# Tuning a nanobody loop against a carboxypeptidase regulatory-like domain

A tyrosine on one of the target's strands stands out at this site, a broad aromatic side chain beside a proline-rich loop and a strand lined with serines and threonines. The target is a carboxypeptidase regulatory-like domain-containing protein from Pirellulaceae, possibly just one domain of it, and the binder is a nanobody. Nothing here is tested at the bench: every structure and every change in binding is a model's prediction.

Target: MLAGCEEAKPGLKGVQGKVTVDGQPAPEGSQVSFNLVGGSYSFTTRTSATGEYSYLPPPQAPLEAGEYEVAVLPPPSQTTTDETGLSIEVKTKGAPKNYGKFSDPKSSGIKATLGGEVITLDIAVET

Starting nanobody: QVQLQESGGGLEQPGGSLRLSCATSGVSVTELDMGWYRQAPGKQRELVATFGTDGRTYYADFVEGRFTISRDNAKNTVYLQMNGLRPEDTAVYYCHAKRTFPEYQVSVFYWGQGTQVTVSS

Predicted complex (target, then binder):
Amino acid sequence: MLAGCEEAKPGLKGVQGKVTVDGQPAPEGSQVSFNLVGGSYSFTTRTSATGEYSYLPPPQAPLEAGEYEVAVLPPPSQTTTDETGLSIEVKTKGAPKNYGKFSDPKSSGIKATLGGEVITLDIAVET
Amino acid sequence: QVQLQESGGGLEQPGGSLRLSCATSGVSVTELDMGWYRQAPGKQRELVATFGTDGRTYYADFVEGRFTISRDNAKNTVYLQMNGLRPEDTAVYYCHAKRTFPEYQVSVFYWGQGTQVTVSS
Repeated sequence: MLAGCEEAKPGLKGVQGKVTVDGQPAPEGSQVSFNLVGGSYSFTTRTSATGEYSYLPPPQAPLEAGEYEVAVLPPPSQTTTDETGLSIEVKTKGAPKNYGKFSDPKSSGIKATLGGEVITLDIAVET
Repeated sequence: QVQLQESGGGLEQPGGSLRLSCATSGVSVTELDMGWYRQAPGKQRELVATFGTDGRTYYADFVEGRFTISRDNAKNTVYLQMNGLRPEDTAVYYCHAKRTFPEYQVSVFYWGQGTQVTVSS
């Protein structure tokens, strides 16, 4: 609940954490999007093989402070051809088609206040 | 901070033309993947055209050669020249900028407030 108490240094404001899907680390490459409420700014980052993600703002693109709505999307799918020659979508291993309400920032119920100190936000997606 | 301001929307007749402008501040347009999206009432926002940092362009299939995206580096502005306008082009058009930092595996996105394009039938 409580954010870390260390005052943020320039270029260190951000967010980090771990994403789980039904209690397991999210598939590698899952997208975590942060969408500024009332603004026109957003950013995305991707989970590692262990479900961890981090966003440390690049110096060239400082984080805009404020309230964010968060969404999680599975890793991108691949397209391949089945035995009849029709194109089919092949899901990345361990990734569903979408995560329901968690894949829409307005319905996910996940919010974060960013722009102060780096915070830790762990995200649990339930399917 | 990066800001995008659209202009040039308005009311046109079918077959007419409009030129949308996206004036950009806070960063050079040469560092952004610029684009135009549109949203008609009751529909999802959809991509219209993009102008990449490397100068490559993409157009959605529905554009059918009628629109041209361009970038003026000296004015830090991106344009959408819209010719052969049809009633189905009626929508709010949004300027969009994407900045990718591959070293950080992060993309940052900026949107304008939108400009209304209306094509009367």

Numbering runs sequentially along each chain, without an antibody scheme. That tyrosine is the target's Tyr55. The nanobody's CDR3 runs along the target's Ser40 to Thr44, held by backbone hydrogen bonds from binder residues Ser107, Phe109 and the framework's Trp111, and also reaches the target loop at Pro58, Gln60 and Ala61. Each mutant is built on the best design so far, called the template, and compared with it. Every swap falls in CDR3.

## Y110M

The binder's Tyr110 rests against the target's Tyr41. With Y110M, the binder is expected to bind about as tightly, and the template is unchanged.

Methionine keeps the Tyr41 contact and adds the target's Ser40, while the binder's Gln1 now touches Tyr41 and hydrogen-bonds to the backbone of target Pro62. A flexible nonpolar chain seems able to stand in for the ring here.

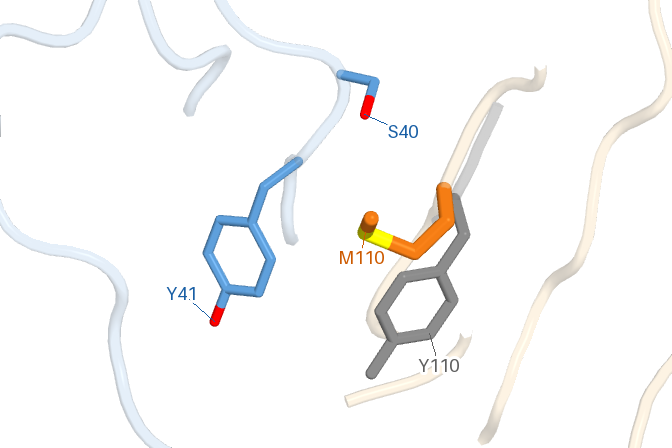
Y110M beside target Ser40 and Tyr41, with the old binder laid onto the new pose, the old side chain gray, the new one orange and target residues blue. The close-ups each come from a single predicted structure, whose polar contacts are dashed; the description keeps to bonds found in a majority of the models.

## F101I

The binder's Phe101 lies against Pro58, Gln60 and Ala61 in the target loop. For the F101I variant, the predicted strength of binding shrinks, and the swap is dropped.

The model cannot place this mutant with confidence, so there are no dependable contacts to interpret. Isoleucine is hydrophobic too, but it branches right beside the backbone and may be the wrong shape for the loop.

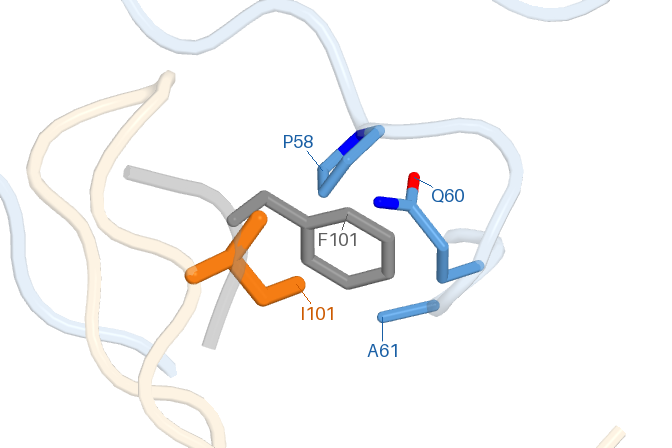
F101I with target Pro58, Gln60 and Ala61.

## R99W

The binder's Arg99 hydrogen-bonds to the backbone of target Gln60. After R99W, the modelled binder holds on to the target far more tightly than the template does. This mutant becomes the template.

Tryptophan gives up the hydrogen bond and lies against Gln60 and Ala61. A broad, rigid ring probably gains more by covering this loop than a flexible, charged chain gains from bonding to it.

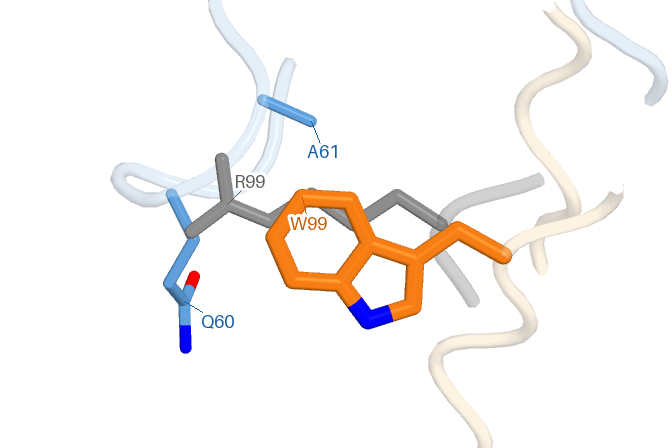
R99W with target Gln60 and Ala61.

## F109Y

In this template, the binder's Phe109 pairs backbone to backbone with target Ser42. With F109Y, binding is expected to be about as tight, so Phe109 stays.

The backbone bond survives and nothing is added. Tyrosine preserves the ring, and its hydroxyl apparently finds no partner on the target.

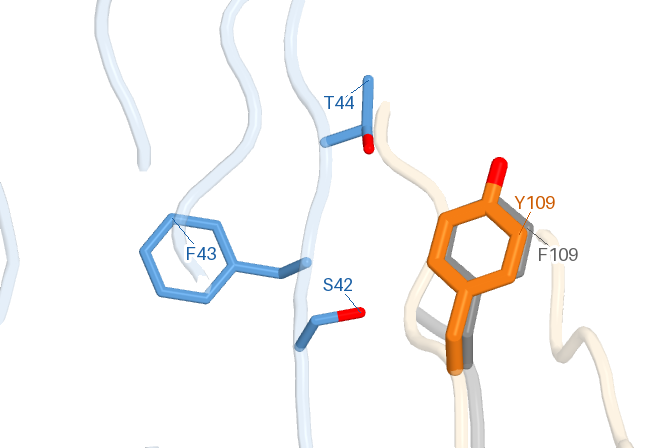
F109Y with target Ser42, Phe43 and Thr44.

## F109L

The same Phe109, backbone-bonded to target Ser42, now becomes leucine. For the F109L variant, the computed strength of binding falls, and the swap is set aside.

Leucine makes the same bond, so the contacts do not explain the loss. Since phenylalanine and tyrosine both serve, a ring may help hold this stretch of CDR3 in shape.

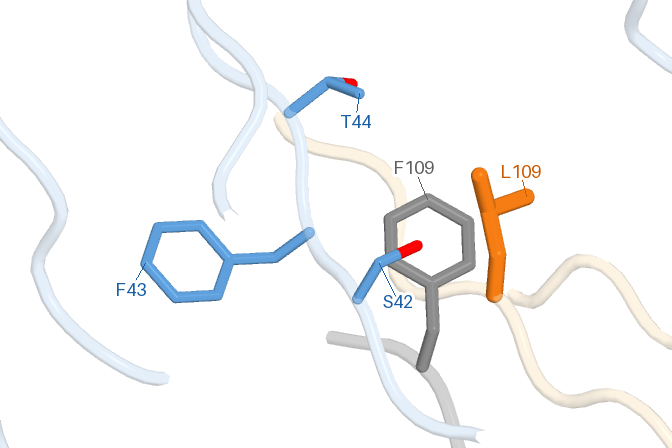
F109L with target Ser42, Phe43 and Thr44.

## V106T + S107D

The binder's Val106 touches target Thr45, Tyr55 and Pro58, and its Ser107 pairs with the backbone of target Thr44. After V106T + S107D, the binder is predicted to grip more tightly than the template does. Both swaps are carried forward.

Thr106 stays against Tyr55 and Pro58 and adds a hydrogen bond to the Thr44 backbone, while Asp107 keeps the pairing. Threonine offers valine's shape with a hydroxyl, which plausibly suits a spot between a polar strand and a ring. The swaps arrive together, however, so neither can claim the gain.

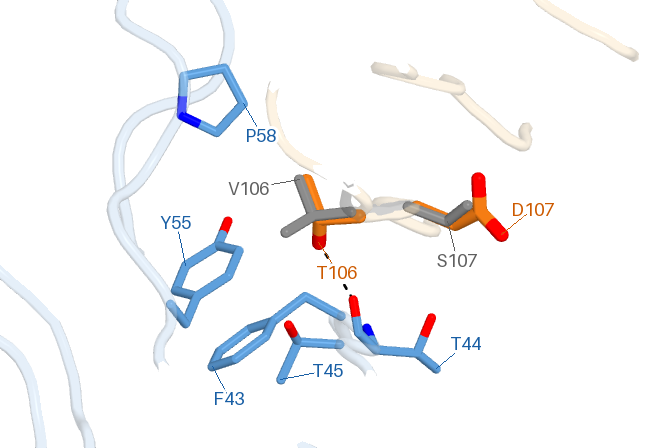
V106T + S107D with target Phe43, Thr44, Thr45, Tyr55 and Pro58.

## Y104D

The binder's Tyr104 leans on target Pro58 and Pro59. With Y104D, the binder is expected to bind about as tightly, and the template keeps its tyrosine.

Aspartate only grazes target Thr45 and Pro58, and the binder's Phe101 loses touch with Gln60. Losing these contacts at no clear cost suggests that the Tyr104 ring contributes little in this template.

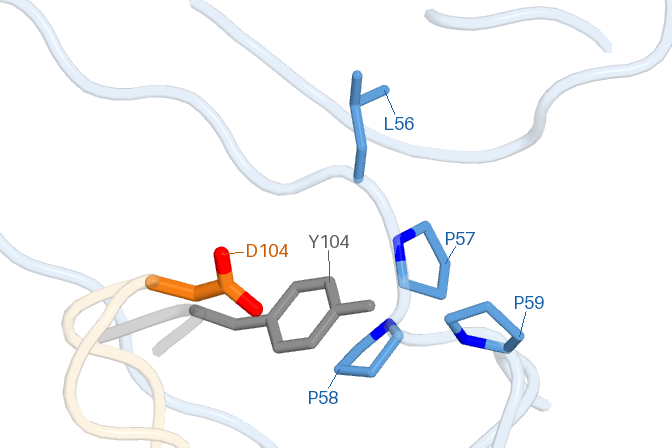
Y104D with target Leu56, Pro57, Pro58 and Pro59.

## F101S

The binder's Phe101, still covering target Pro58, Gln60 and Ala61, is swapped for serine. For the F101S variant, the predicted strength of binding shrinks sharply, and the mutant is discarded.

Serine makes no lasting contact with the target, and the binder's Trp99 trades Ala61 for Pro58. A small polar side chain probably leaves bare the nonpolar surface that the ring covered.

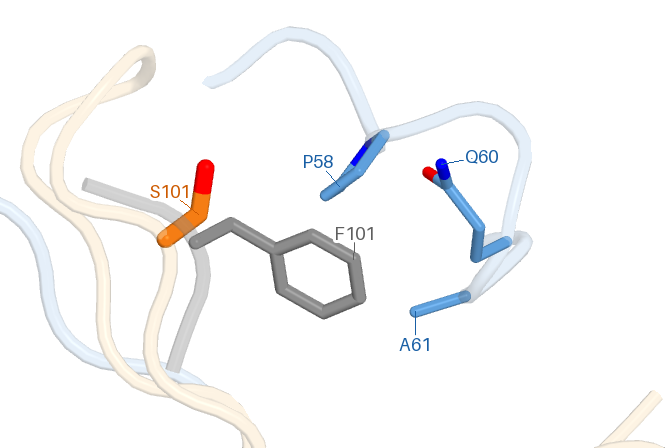
F101S with target Pro58, Gln60 and Ala61.

## F101L

Leucine now replaces the binder's Phe101, with its contacts to target Pro58, Gln60 and Ala61. After F101L, the modelled binder holds on more tightly than the template does, and this mutant takes its place.

Leu101 sits against Tyr55 and Pro58. The binder's Tyr104 also reaches Tyr55, and the backbone of its Gln105 hydrogen-bonds to target Thr45 and to the backbone of Arg46, although its Val108 loses touch with Ala61. Leucine is more compact than phenylalanine and branches farther out than isoleucine, which may let CDR3 settle around Tyr55 and extend its strand pairing.

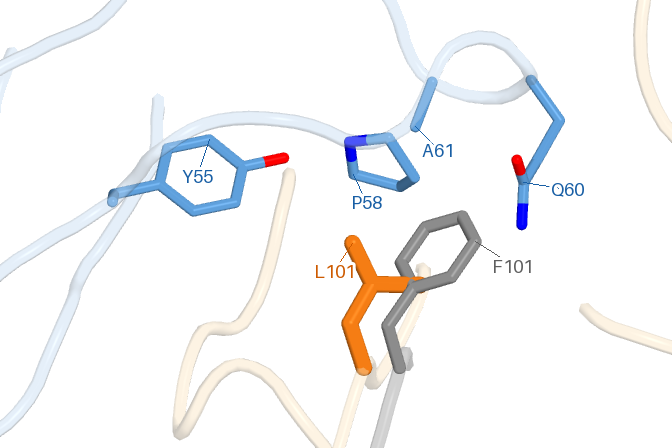
F101L with target Tyr55, Pro58, Gln60 and Ala61.

## D107N

The binder's Asp107 pairs backbone to backbone with target Thr44. With D107N, the binder is expected to bind less tightly, so the aspartate stays.

Asn107 keeps the pairing, and both it and the binder's Thr106 gain hydrogen bonds to Thr44, but the pose shifts. The binder's Leu101 and Tyr104 leave Tyr55 for target Gln60 and Pro59 respectively, and its Gln105 loses the bond to Thr45. The negative charge may help position the loop, perhaps through attraction to the target's nearby Arg46, though no salt bridge is seen.

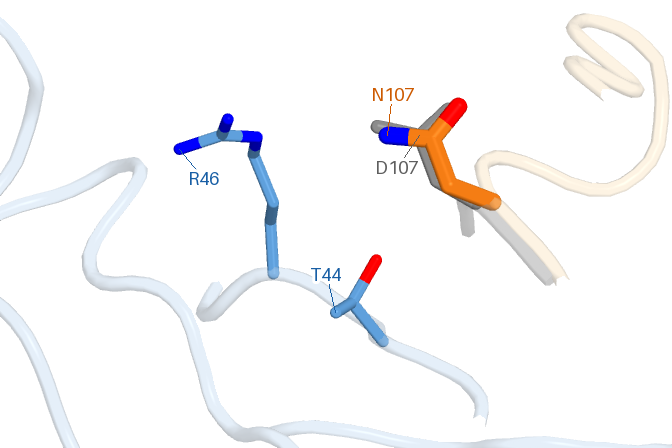
D107N with target Thr44 and Arg46.

## L101Y + Y104D

The binder's Leu101 and Tyr104 both touch target Tyr55 and Pro58. For the L101Y + Y104D variant, the computed strength of binding drops steeply, and neither swap is kept.

Tyr101 retains both contacts. Asp104 touches Tyr55 and hydrogen-bonds to the backbone of target Leu56 and, through its own backbone, to Thr45. Elsewhere, the binder's Trp99 loses Gln60 and its Gln105 loses the Thr45 bond. The earlier tolerance of Y104D might point to the bulkier Tyr101, but that result predates Tyr104 reaching Tyr55, so either swap could be responsible.

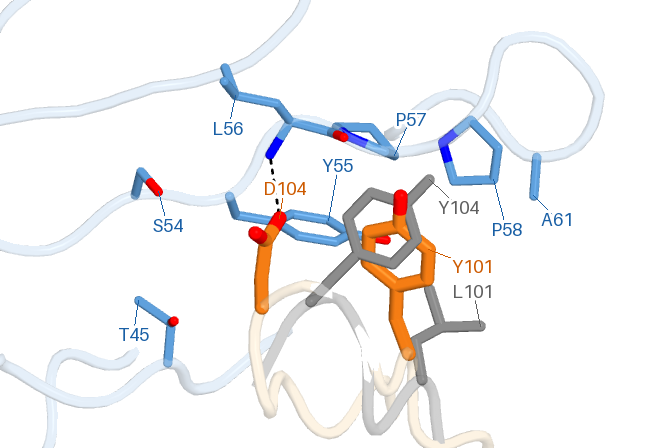
L101Y + Y104D with target Thr45, Ser54, Tyr55, Leu56, Pro57, Pro58 and Ala61.

## T106D

The binder's Thr106 now nestles among target Phe43, Thr45 and Tyr55 and hydrogen-bonds to Thr45. After T106D, the binder is predicted to hold on far more loosely than the template does. Threonine stays.

Aspartate keeps the hydrogen bond and still touches Thr45 and Tyr55, but no longer Phe43. The binder's Leu101 and Tyr104 come away from Tyr55, and its Gln105 loses the Thr45 bond. A carboxylate is probably costly to bury beside aromatic rings, where valine and threonine can each offer a methyl group.

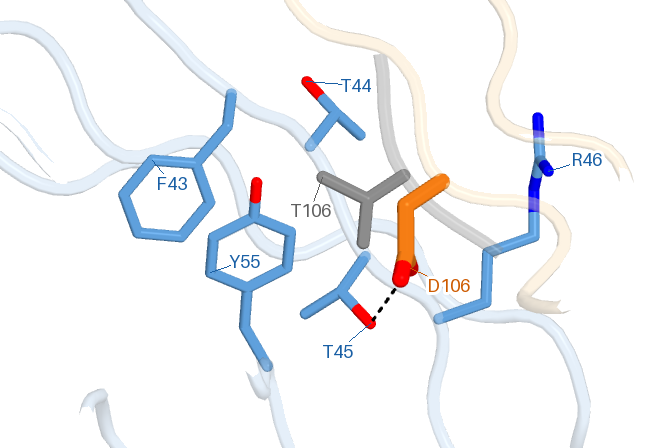
T106D with target Phe43, Thr44, Thr45, Arg46 and Tyr55.

## T106N + F109L

The binder's Thr106 touches target Phe43, Thr45 and Tyr55, bonding to Thr45, while its Phe109 pairs with Ser42. With T106N + F109L, the binder is expected to bind far less tightly, and both swaps are dropped.

Asn106 keeps the hydrogen bond and the Tyr55 contact, and Leu109 keeps its pairing. Yet the pose shifts, with the same losses at binder positions 101, 104 and 105 as in T106D. That resemblance hints that position 106 needs threonine's branched shape, but F109L was unfavorable on an earlier template and the effects cannot be separated.

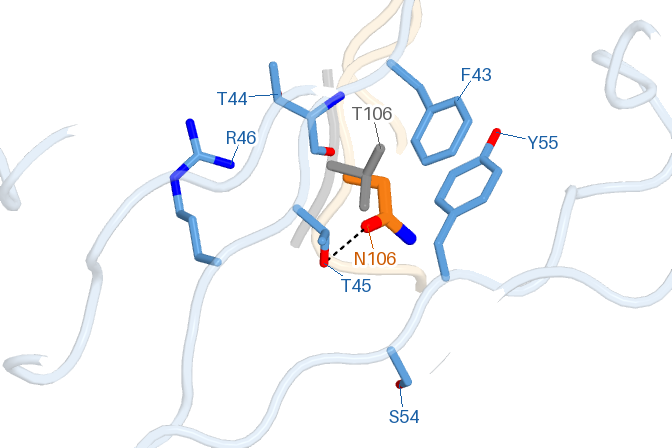
T106N with target Phe43, Thr44, Thr45, Arg46, Ser54 and Tyr55.

## V108L

The binder's Val108 sits against target Tyr41. For the V108L variant, the predicted strength of binding shrinks greatly, and the template stands.

Leucine touches more of the target, reaching Phe43 and Ala61 as well, and the binder's Gln1 bonds to the Pro62 backbone. But the pose shifts: the binder's Leu101 and Tyr104 again trade Tyr55 for Gln60 and Pro59, and its Gln105 loses the Thr45 bond. The longer side chain probably acts as a wedge, pushing CDR3 out of its seat.

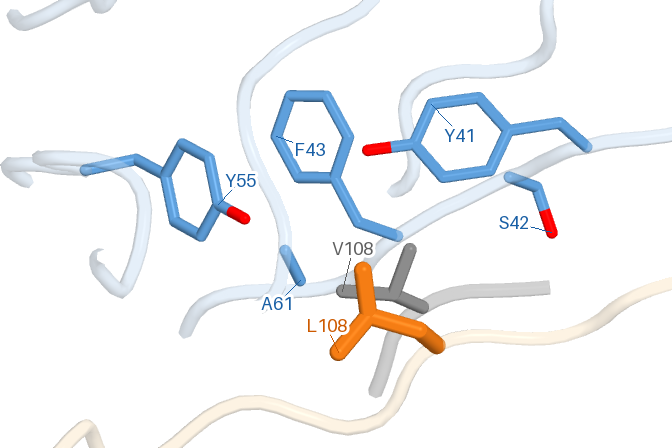
V108L with target Tyr41, Ser42, Phe43, Tyr55 and Ala61.

## V108A

The same Val108, against target Tyr41, is trimmed to alanine. After V108A, the modelled binder holds on more loosely than the template does, so valine stays.

Alanine only brushes target Tyr41, Ser42 and Phe43. It seems to underfill a space that leucine overfills, and it lacks valine's preference for strands.

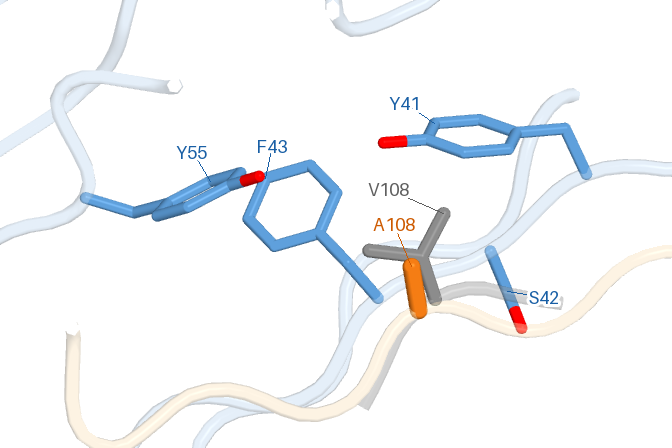
V108A with target Tyr41, Ser42, Phe43 and Tyr55.

## The resulting design

The best design carries R99W + F101L + V106T + S107D. It is predicted to bind far more tightly than the starting nanobody, and its interface is modelled with confidence.

Final nanobody: QVQLQESGGGLEQPGGSLRLSCATSGVSVTELDMGWYRQAPGKQRELVATFGTDGRTYYADFVEGRFTISRDNAKNTVYLQMNGLRPEDTAVYYCHAKWTLPEYQTDVFYWGQGTQVTVSS

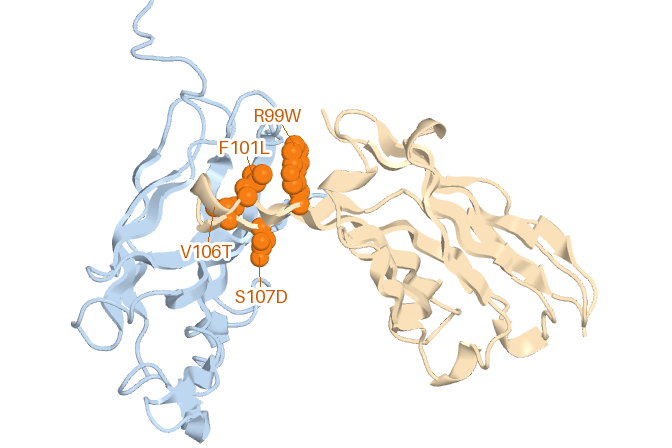
The whole final complex, with the target pale blue, the binder pale orange and the side chains that differ from the start as orange spheres.

## What this target wants

The predictions favor a CDR3 that pairs with the target strand from Ser40 to Arg46, through the backbones of binder residues 105, 107, 109 and 111, while covering Tyr55 and the adjoining loop.

Over that loop, they favor tryptophan at binder position 99, against Gln60 and Ala61, and leucine at 101, against Tyr55 and Pro58. Along the strand, they favor threonine at 106, aspartate over asparagine at 107, valine at 108 and an aromatic ring at 109. Position 110 accepts tyrosine or methionine. Position 104 tolerates aspartate alongside Phe101, but tyrosine is the safer choice with Leu101.

The models argue against serine or isoleucine at 101, aspartate at 106, leucine or alanine at 108 and leucine at 109, and against the pairs L101Y + Y104D and T106N + F109L. Extra contacts are a poor guide here: in these predictions, every swap that pulls the binder's Leu101 and Tyr104 off the target's Tyr55 comes with weaker binding, even when it adds contacts elsewhere.